Single changes to an antibody Fv against an ArnR1-like winged helix-turn-helix protein

The target is an ArnR1-like winged helix-turn-helix domain-containing protein from a Candidatus Bathyarchaeota archaeon, possibly just one domain of it.

Target sequence: MRGGARREGTPRLDGLRRFLKAVKELGPTSVYHAARESGLPYITAYRYTRYCLEKGLMASLRESGRGSLQLILTERGQKLLEALKALAAPEPAA

Starting Fv, numbered sequentially along each chain: VH: QVQLQQSGAELARPGASVKLSCKASGYTFEYFEMSWVKQRTGQGLEWIGENNIFLGFTYHNEKFRGKATLTADKSSSTAYVQLSSLTSEDSAVYFCARVFKPEGMDYWGQGTLVTVSA VL: DVLMTQTPLSLPVSLGDQASISCRSSQSLLDKYGDNLLEWYLQKPGQSPKLLIYKASDRASGVPDRFSGSGSGTDFTLKISRVEAEDLGVYYCFQSRKSPLTFGGGTKLEIK

Predicted complex (target, then binder):
């Protein structure tokens, strides 16, 4: 078995950073458009949406109750994005 | 393969309620929205509402607010519409359809006939 | 509500003909990303509707290339380059831009 299974399912910091950045730049935005902007598979983007809503990193807006979920980044989400950007930045001397 | 299997025909009296089911297979149920569409005999299609099962909220056509209640059971991969206070205007075929935005209603159930008669 | 008006209501054709169906919306269906949130569905006699076209011009999986959609904003067209017997039924346009989501009244494609 060993090397035959794909890596599974915990949120990756790079994917989460891209997702938060997409919502920041596009927001208010749908899960679909945030997924496309962040380069995440659609199902992964839904899992990240649930995570971000549960952790208070994003909030959802329902446009006048008329049927589209829109995501926005919260203050907590913005702080995490900044931290993740710092973690992902290459060394300046490089 | 994606399949949506709807419950059998319903015969109901005015004032009653019925609960229609739509069992999904062949995909991860909660990751896709489920729409419900009404079609009266010989007539066109009318959107009832949509359930975002993953995030746990619904949208309704205002015409159906109070008439149709959309729910889902993730453990059985089944979506429901409950129609309350039935009148002859509710006699129709009711379809469930999976939604993959922005593509739309890409897979449909076979429909459930509801007949309301005194 | 967004009103969706289809013309014609009935379109008699001979097999092999080109067919053209119009759908007009009372409000623009263009979203902020430049996509027209308009879909076309076919309901064959005795069957459930089937998705043909989304975003006004994109064919759904498995839809033959004789089906093409065009248009933007408020005016949309579905064309069938060579009608086959399996294409007969009622065509509906559908907008998903604004709640409540609404269908057009339908266009019946039939042999004459």
């Amino acid at each position: 078995m060993r090397g035959g299974a794909r890596r599974e399912g915990t949120p990756r910091l790079d994917g989460l950073r891209r997702f938060l950045k997409a919502v920041k730049e596009l927001g208010p935005t749908s899960v679909y458009h945030a997924a496309r902007e962040s380069g995440l598979p659609y199902i992964t983007a839904y899992r990240y949406t649930r995570y971000c809503l549960e952790k208070g990193l994003m909030a959802s807006l329902r446009e006048s109750g008329r049927g589209s979920l829109q995501l926005i980044l919260t203050e907590r989400g913005q702080k995490l994005l900044e931290a993740l950007k710092a973690l992902a930045a290459p060394e300046p001397a490089a | 393969q994606v399949q949506l299997q709807q419950s059998g025909a319903e015969l109901a009296r005015p004032g009653a309620s019925v609960k229609l089911s739509c069992k999904a297979s062949g995909y991860t149920f909660e990751y896709f929205e489920m729409s419900w569409v009404k079609q009266r005999t010989g007539q066109g299609l009318e959107w009832i509402g949509e359930n975002n099962i993953f995030l746990g909220f619904t949208y309704h056509n205002e015409k159906f607010r109070g008439k149709a209640t959309l729910t889902a059971d993730k453990s059985s991969s089944t979506a429901y519409v409950q129609l309350s206070s039935l009148t002859s205007e509710d006699s129709a075929v009711y379809f469930c359809a999976r939604v993959f935005k922005p593509e739309g209603m890409d897979y449909w159930g076979q429909g459930t006939l509801v007949t309301v008669s005194a | 509500d967004v009103l969706m008006t289809q013309t014609p209501l009935s379109l008699p054709v001979s097999l092999g003909d080109q067919a053209s169906i119009s759908c007009r919306s009372s409000q623009s269906l263009l979203d902020k990303y430049g996509d027209n949130l308009l879909e076309w569905y076919l309901q064959k006699p005795g069957q459930s509707p089937k998705l043909l076209i989304y975003k006004a011009s994109d064919r759904a999986s498995g839809v033959p290339d004789r089906f093409s959609g065009s248009g933007s904003g408020t005016d949309f067209t579905l064309k069938i380059s060579r009608v086959e017997a399996e294409d007969l039924g009622v065509y509906y346009c559908f907008q998903s831009r604004k709640s409540p989501l609404t269908f057009g009244g339908g266009t019946k494609l039939e042999i004459k």

All structures and binding outcomes here were computed, and none was measured.

The first variant was heavy Phe54Tyr in CDR-H2. The phenylalanine lay against Tyr46, Arg47 and Arg50 on a target helix, with a backbone hydrogen bond to Arg50. Predicted affinity was about the same as for the starting design, which remained the current lead. Tyrosine kept all those contacts, suggesting that the ring mattered and the hydroxyl added little.

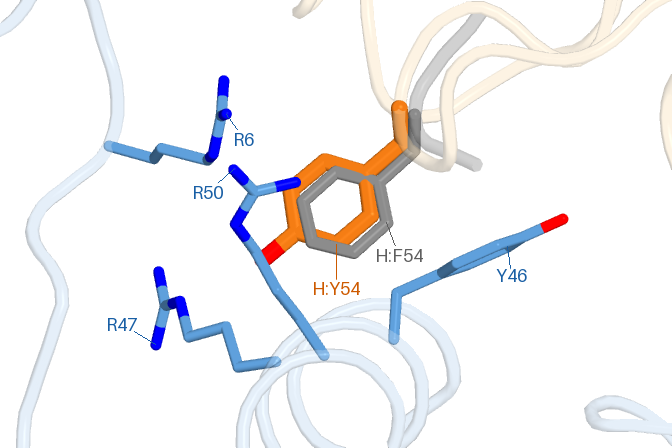
Heavy Phe54Tyr near target Tyr46, Arg47 and Arg50, with the old side chain in gray, the new one in orange and the target's residues in blue. In every panel, a dashed line is a polar contact in that particular model; the description keeps to bonds found in a majority of the models.

Heavy Asn52Glu, also in CDR-H2, replaced an asparagine that only grazed target Tyr46. It left the Fv a stronger predicted binder and became the current lead. The glutamate had no steady partner in this model, but other contacts rearranged. Heavy Tyr31, Phe32 and Phe54 gained packing on target Tyr46, Ile43 and Thr49, respectively. Heavy Glu33 and Leu55 lost hold of target Tyr46, and heavy Phe54 left target Arg47. A negative charge may suit this arginine-rich surface, though the contacts did not establish that.

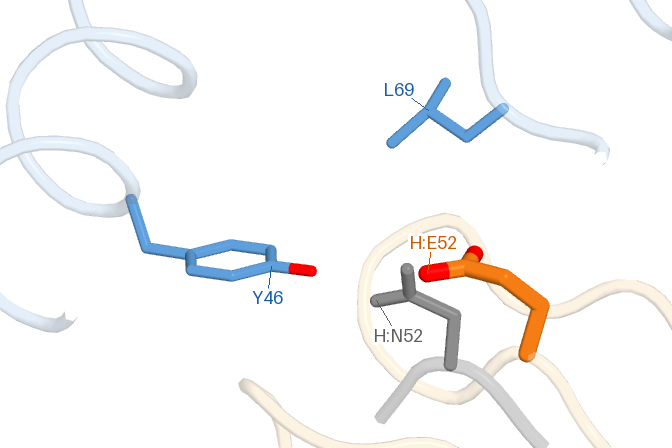
Heavy Asn52Glu with target Tyr46 and Leu69.

Light Ser96Arg changed a CDR-L3 serine that rested against target Arg66, in a loop, and shared a backbone-to-backbone hydrogen bond with it. With arginine in place, the Fv was predicted to underperform the current lead. The new residue made no lasting contact and the pose shifted. Heavy Glu50 and Val99 also lost target Arg66, and new contacts elsewhere, including a salt bridge from light Asp35 to target Arg36, did not compensate. A bulky positive side chain probably crowded and repelled the target's arginine.

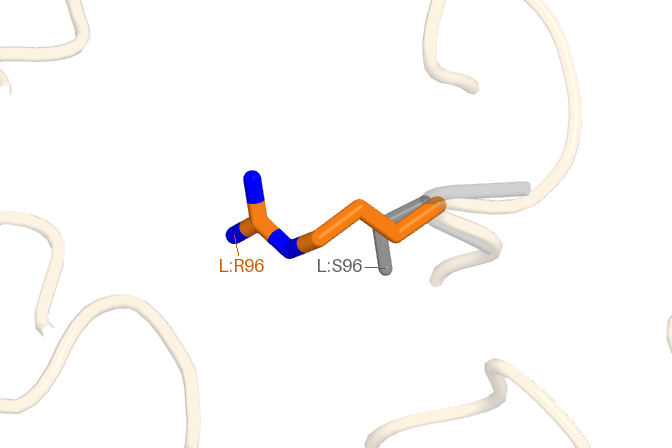
Light Ser96Arg, with the old binder laid onto the new pose and no target residue close enough to draw.

Next door, light Arg97His replaced an arginine that just brushed Ser64 and Gly65 in the same target loop. In the predictions it appeared neutral, so it was not kept. Histidine only skimmed target Gly65, and light Lys32 lost a salt bridge to target Glu63 at no evident cost. Position 97 seemed to contribute little.

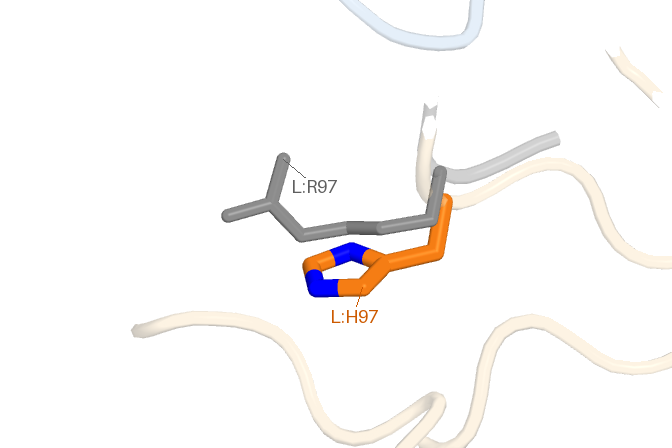
Light Arg97His, with no target residue close enough to draw.

Heavy Tyr31Leu altered a CDR-H1 tyrosine that sat on target Ile43, Tyr46 and Arg47 and made a backbone hydrogen bond to Tyr46. The modelled complex appeared less stable than that of the current lead. It could not be placed reliably, so leucine's contacts were unknown. Plausibly, a shorter, branched side chain could not cover the helix surface as tyrosine had.

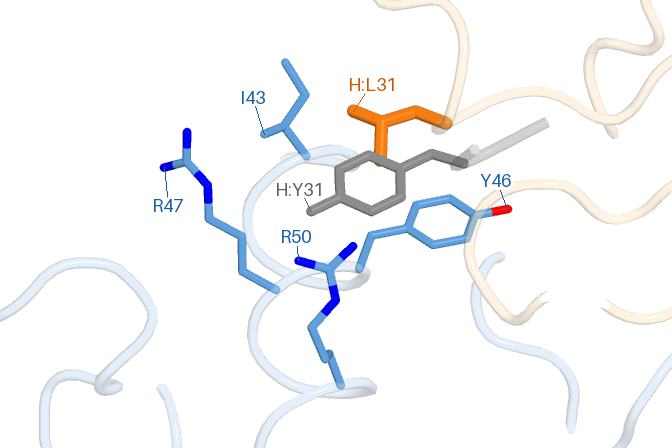
Heavy Tyr31Leu with target Ile43, Tyr46, Arg47 and Arg50.

Light Arg97Tyr returned to the arginine at the fringe of target Ser64 and Gly65. The complex was expected to form about as readily as with the current lead, which stayed unchanged. Tyrosine made only glancing contact with target Arg66. Heavy Glu33 and light Lys55 gained hydrogen bonds to target Tyr46 and Tyr32, respectively, while heavy Phe32 lost its packing and light Lys32 its salt bridge. With two replacements tolerated, position 97 looked peripheral.

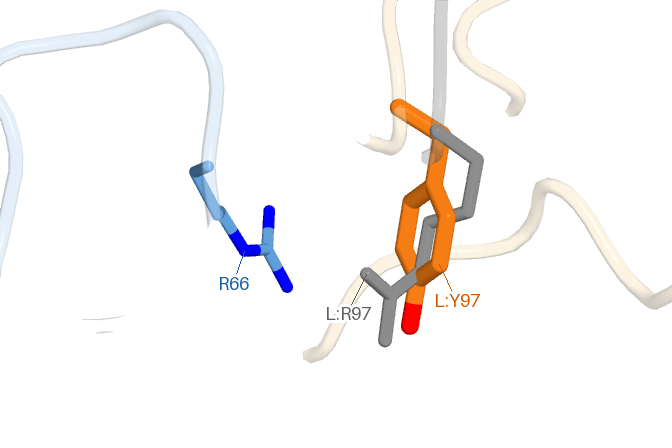
Light Arg97Tyr with target Arg66.

Heavy Lys101Ile changed a CDR-H3 lysine that leaned on target Arg66 and Gly67. Predicted affinity improved, and this variant became the current lead, carrying heavy Asn52Glu/Lys101Ile. Isoleucine touched the same two residues. The likely benefit was keeping that packing while removing a positive charge from beside the target's arginine.

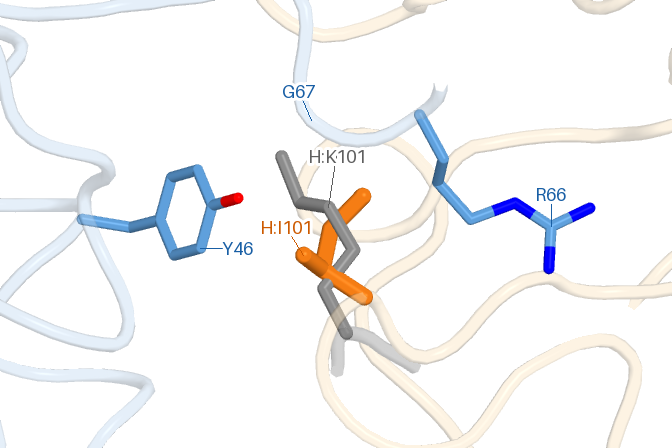
Heavy Lys101Ile with target Tyr46, Arg66 and Gly67.

Heavy Tyr31Trp replaced a tyrosine that now packed against target Ile43 and Tyr46, with a backbone hydrogen bond to target Tyr42. It left the Fv a far weaker predicted binder than the current lead. No dependable pose emerged to explain the drop. Together with the leucine result, it suggested that this site needed tyrosine's particular size and shape, and that hydrophobic bulk alone would not do.

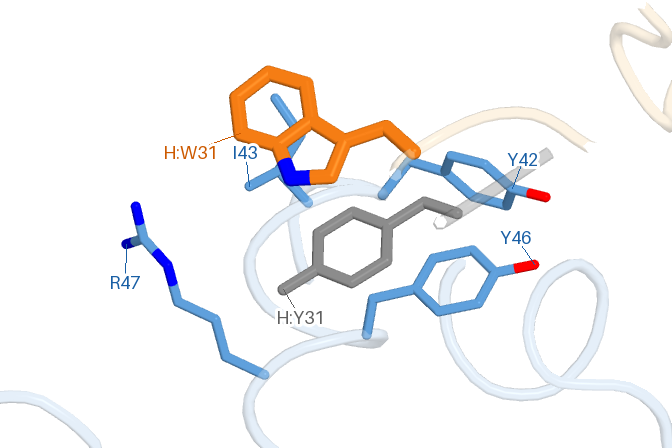
Heavy Tyr31Trp with target Tyr42, Ile43, Tyr46 and Arg47.

Light Lys98Gln, in CDR-L3, changed a lysine in marginal contact with target Ser64 and Gly65. With glutamine in place, the Fv matched the current lead in predicted binding, and the change was not carried forward. Glutamine touched the same pair just as lightly, and heavy Leu55 picked up target Leu53. Removing a positive charge apparently did little at this edge of the interface.

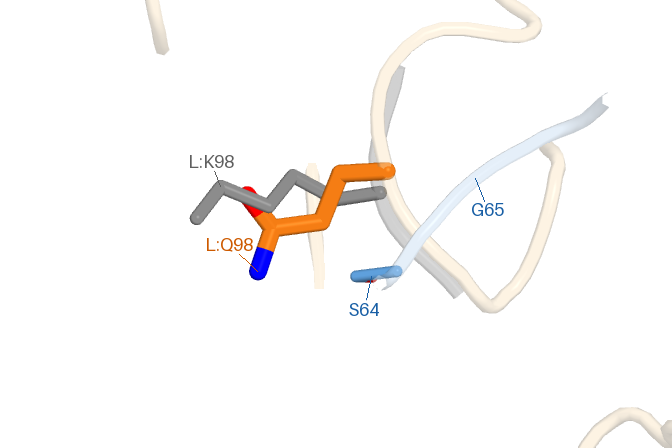
Light Lys98Gln with target Ser64 and Gly65.

Heavy Phe54Met replaced the ring that, in the current lead, covered target Tyr46, Thr49 and Arg50. In the model it appeared to compromise binding. Methionine kept Tyr46 and Arg50 but missed Thr49. Heavy Tyr31 and Phe32 lost their contacts with target Tyr42, and heavy Ile101 left target Gly67, although heavy Leu55 gained target Leu53. A flexible chain probably braced against the helix less well than a flat ring.

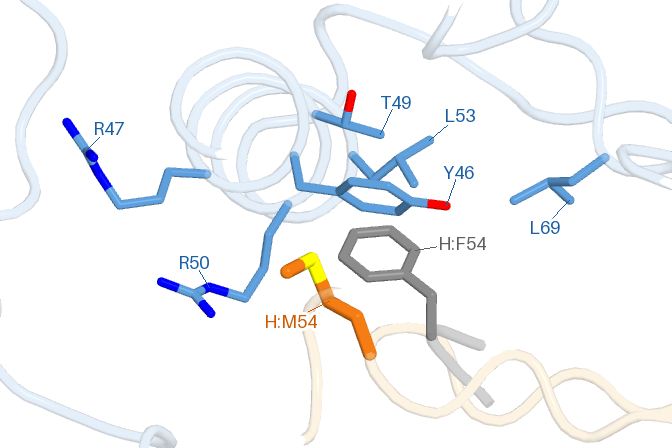
Heavy Phe54Met with target Tyr46, Arg47, Thr49, Arg50, Leu53 and Leu69.

Heavy Phe54Ile put a branched side chain in place of the same ring on target Tyr46, Thr49 and Arg50. The computed complex appeared less stable than that of the current lead. Isoleucine also missed Thr49, and heavy Leu55 again gained target Leu53. Heavy Tyr31 lost contacts with target Tyr42 and Tyr46, and heavy Phe32 came off target Tyr42. Since tyrosine had been tolerated and neither aliphatic residue was, position 54 seemed to need an aromatic ring.

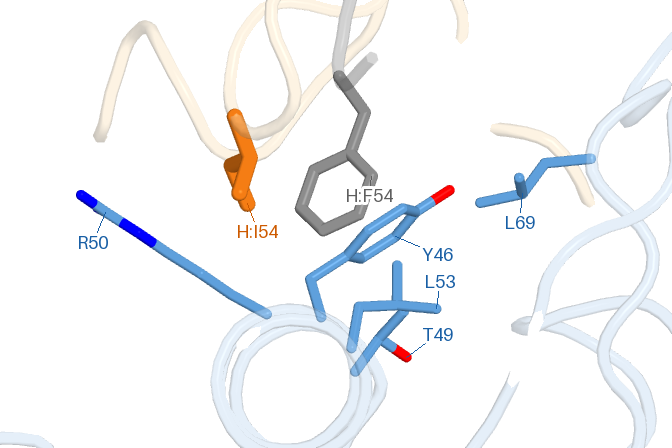
Heavy Phe54Ile with target Tyr46, Thr49, Arg50, Leu53 and Leu69.

Light Lys32Leu changed a CDR-L1 lysine that hydrogen-bonded to the backbone of target Pro28, in a loop. The complex was expected to form far less readily than with the current lead. The predicted pose was too uncertain to read contacts from. Leucine's side chain cannot donate a hydrogen bond, so the change may have removed a polar anchor.

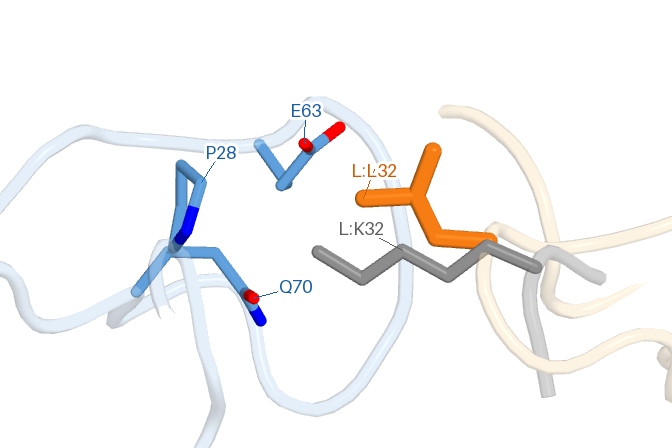
Light Lys32Leu with target Pro28, Glu63 and Gln70.

Heavy Phe29Ile, in CDR-H1, replaced a phenylalanine with no consistent target contact. Predicted affinity rose by a large margin, and the change joined the current lead. Isoleucine made no steady contact either, but heavy Pro102 gained packing on target Tyr42, and light Tyr33 gained a hydrogen bond to the backbone of target Ser30. This position usually points into the antibody and supports CDR-H1, so the loop may have settled differently. The contacts alone did not explain so large a gain.

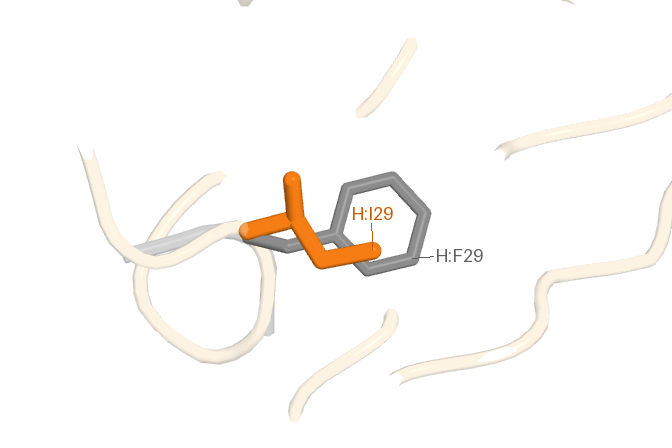
Heavy Phe29Ile, with no target residue close enough to draw.

Light Ser99Thr changed a CDR-L3 serine that hydrogen-bonded through its backbone to target Ser64 and also bonded to the backbone of target Gly65. It left the Fv an equally good predicted binder, and the current lead stood. Threonine preserved both bonds, and heavy Tyr59 gained packing on target Arg66. A small hydroxyl-bearing residue seemed sufficient, with or without the methyl group.

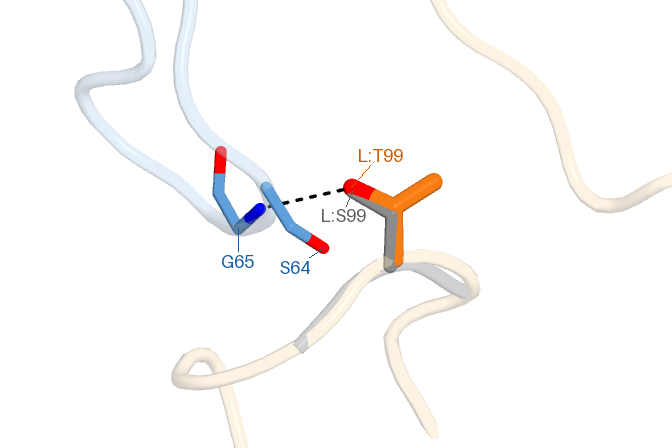
Light Ser99Thr with target Ser64 and Gly65.

Heavy Tyr31Trp was then tried in the background containing heavy Ile29, where the tyrosine rested on target Ile43, Tyr46 and Arg47. With tryptophan in place, the Fv was predicted to fall far short of the current lead. This time the contacts could be read: the larger ring kept Tyr46 and Arg47 but traded Ile43 for Arg50. Heavy Phe54 lost its backbone hydrogen bond to target Arg50 and its packing on target Leu69, and heavy Glu52 lost a salt bridge to target Arg62. Tryptophan probably sat further along the helix and disturbed CDR-H2.

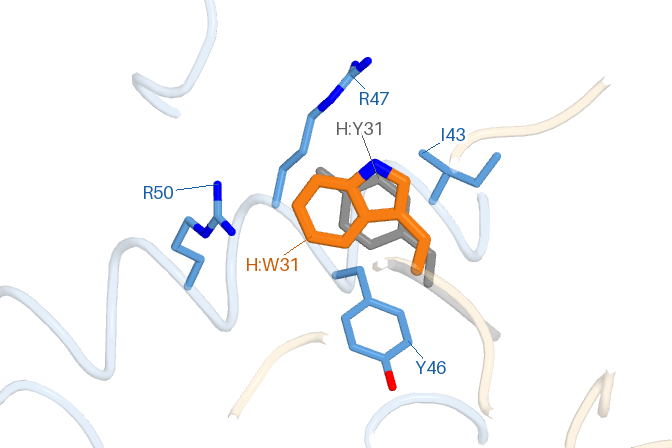
Heavy Tyr31Trp with target Ile43, Tyr46, Arg47 and Arg50.

Light Tyr33Phe removed the hydroxyl from a CDR-L1 tyrosine that hydrogen-bonded to target Thr29 and the backbone of target Ser30 while packing against target His33. It appeared to weaken predicted binding and was dropped. Phenylalanine kept His33 but lost both bonds, and neighboring light Lys32 lost its salt bridge to target Glu63 and its hydrogen bond to target Gln70. The hydroxyl likely helped hold this part of CDR-L1 in position.

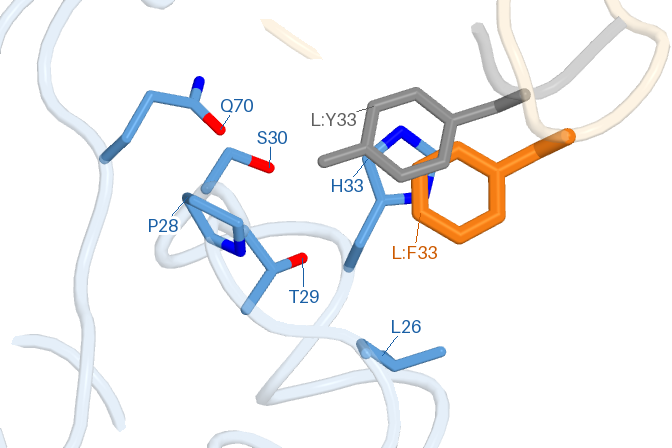
Light Tyr33Phe with target Leu26, Pro28, Thr29, Ser30, His33 and Gln70.

The best design overall carried heavy Phe29Ile/Asn52Glu/Lys101Ile with the light chain unchanged. It was predicted to bind far better than the starting Fv, and its interface was modelled with confidence.

Final sequence: VH: QVQLQQSGAELARPGASVKLSCKASGYTIEYFEMSWVKQRTGQGLEWIGENEIFLGFTYHNEKFRGKATLTADKSSSTAYVQLSSLTSEDSAVYFCARVFIPEGMDYWGQGTLVTVSA VL: DVLMTQTPLSLPVSLGDQASISCRSSQSLLDKYGDNLLEWYLQKPGQSPKLLIYKASDRASGVPDRFSGSGSGTDFTLKISRVEAEDLGVYYCFQSRKSPLTFGGGTKLEIK

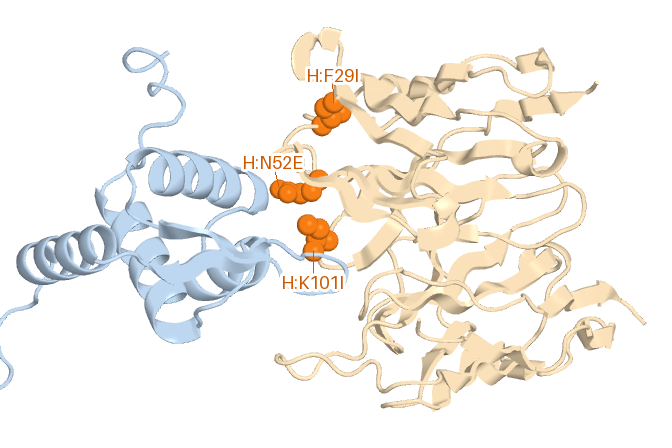
The whole final complex, with the target in pale blue, the binder in pale orange and the side chains that differ from the start as orange spheres.

On the target helix running from Tyr42 to Leu53, the predictions favored aromatic rings of the right size: tyrosine at heavy 31 and phenylalanine or tyrosine at heavy 54. Heavy Phe32, Phe100 and Pro102 covered target Tyr42, and heavy Leu55 met target Leu53 and Leu69, though these binder positions were never varied. Away from direct contact, isoleucine was strongly preferred to phenylalanine at heavy 29.

Around the target's arginines, the predictions favored acidic or uncharged partners. In the final model, heavy Glu30 paired with target Arg50, heavy Glu52 with target Arg62, and heavy Glu50 and light Glu39 with target Arg66. Beside that last arginine, isoleucine at heavy 101 and a small serine at light 96 did better than positive residues. The target's loops also called for hydrogen-bonding groups: lysine at light 32, tyrosine at light 33, and serine or threonine at light 99. Light 97 and 98 tolerated the changes tried.

The predictions argued against leucine or tryptophan at heavy 31, aliphatic replacements at heavy 54, positive charge close to target Arg66, and stripping the polar groups from light 32 or 33.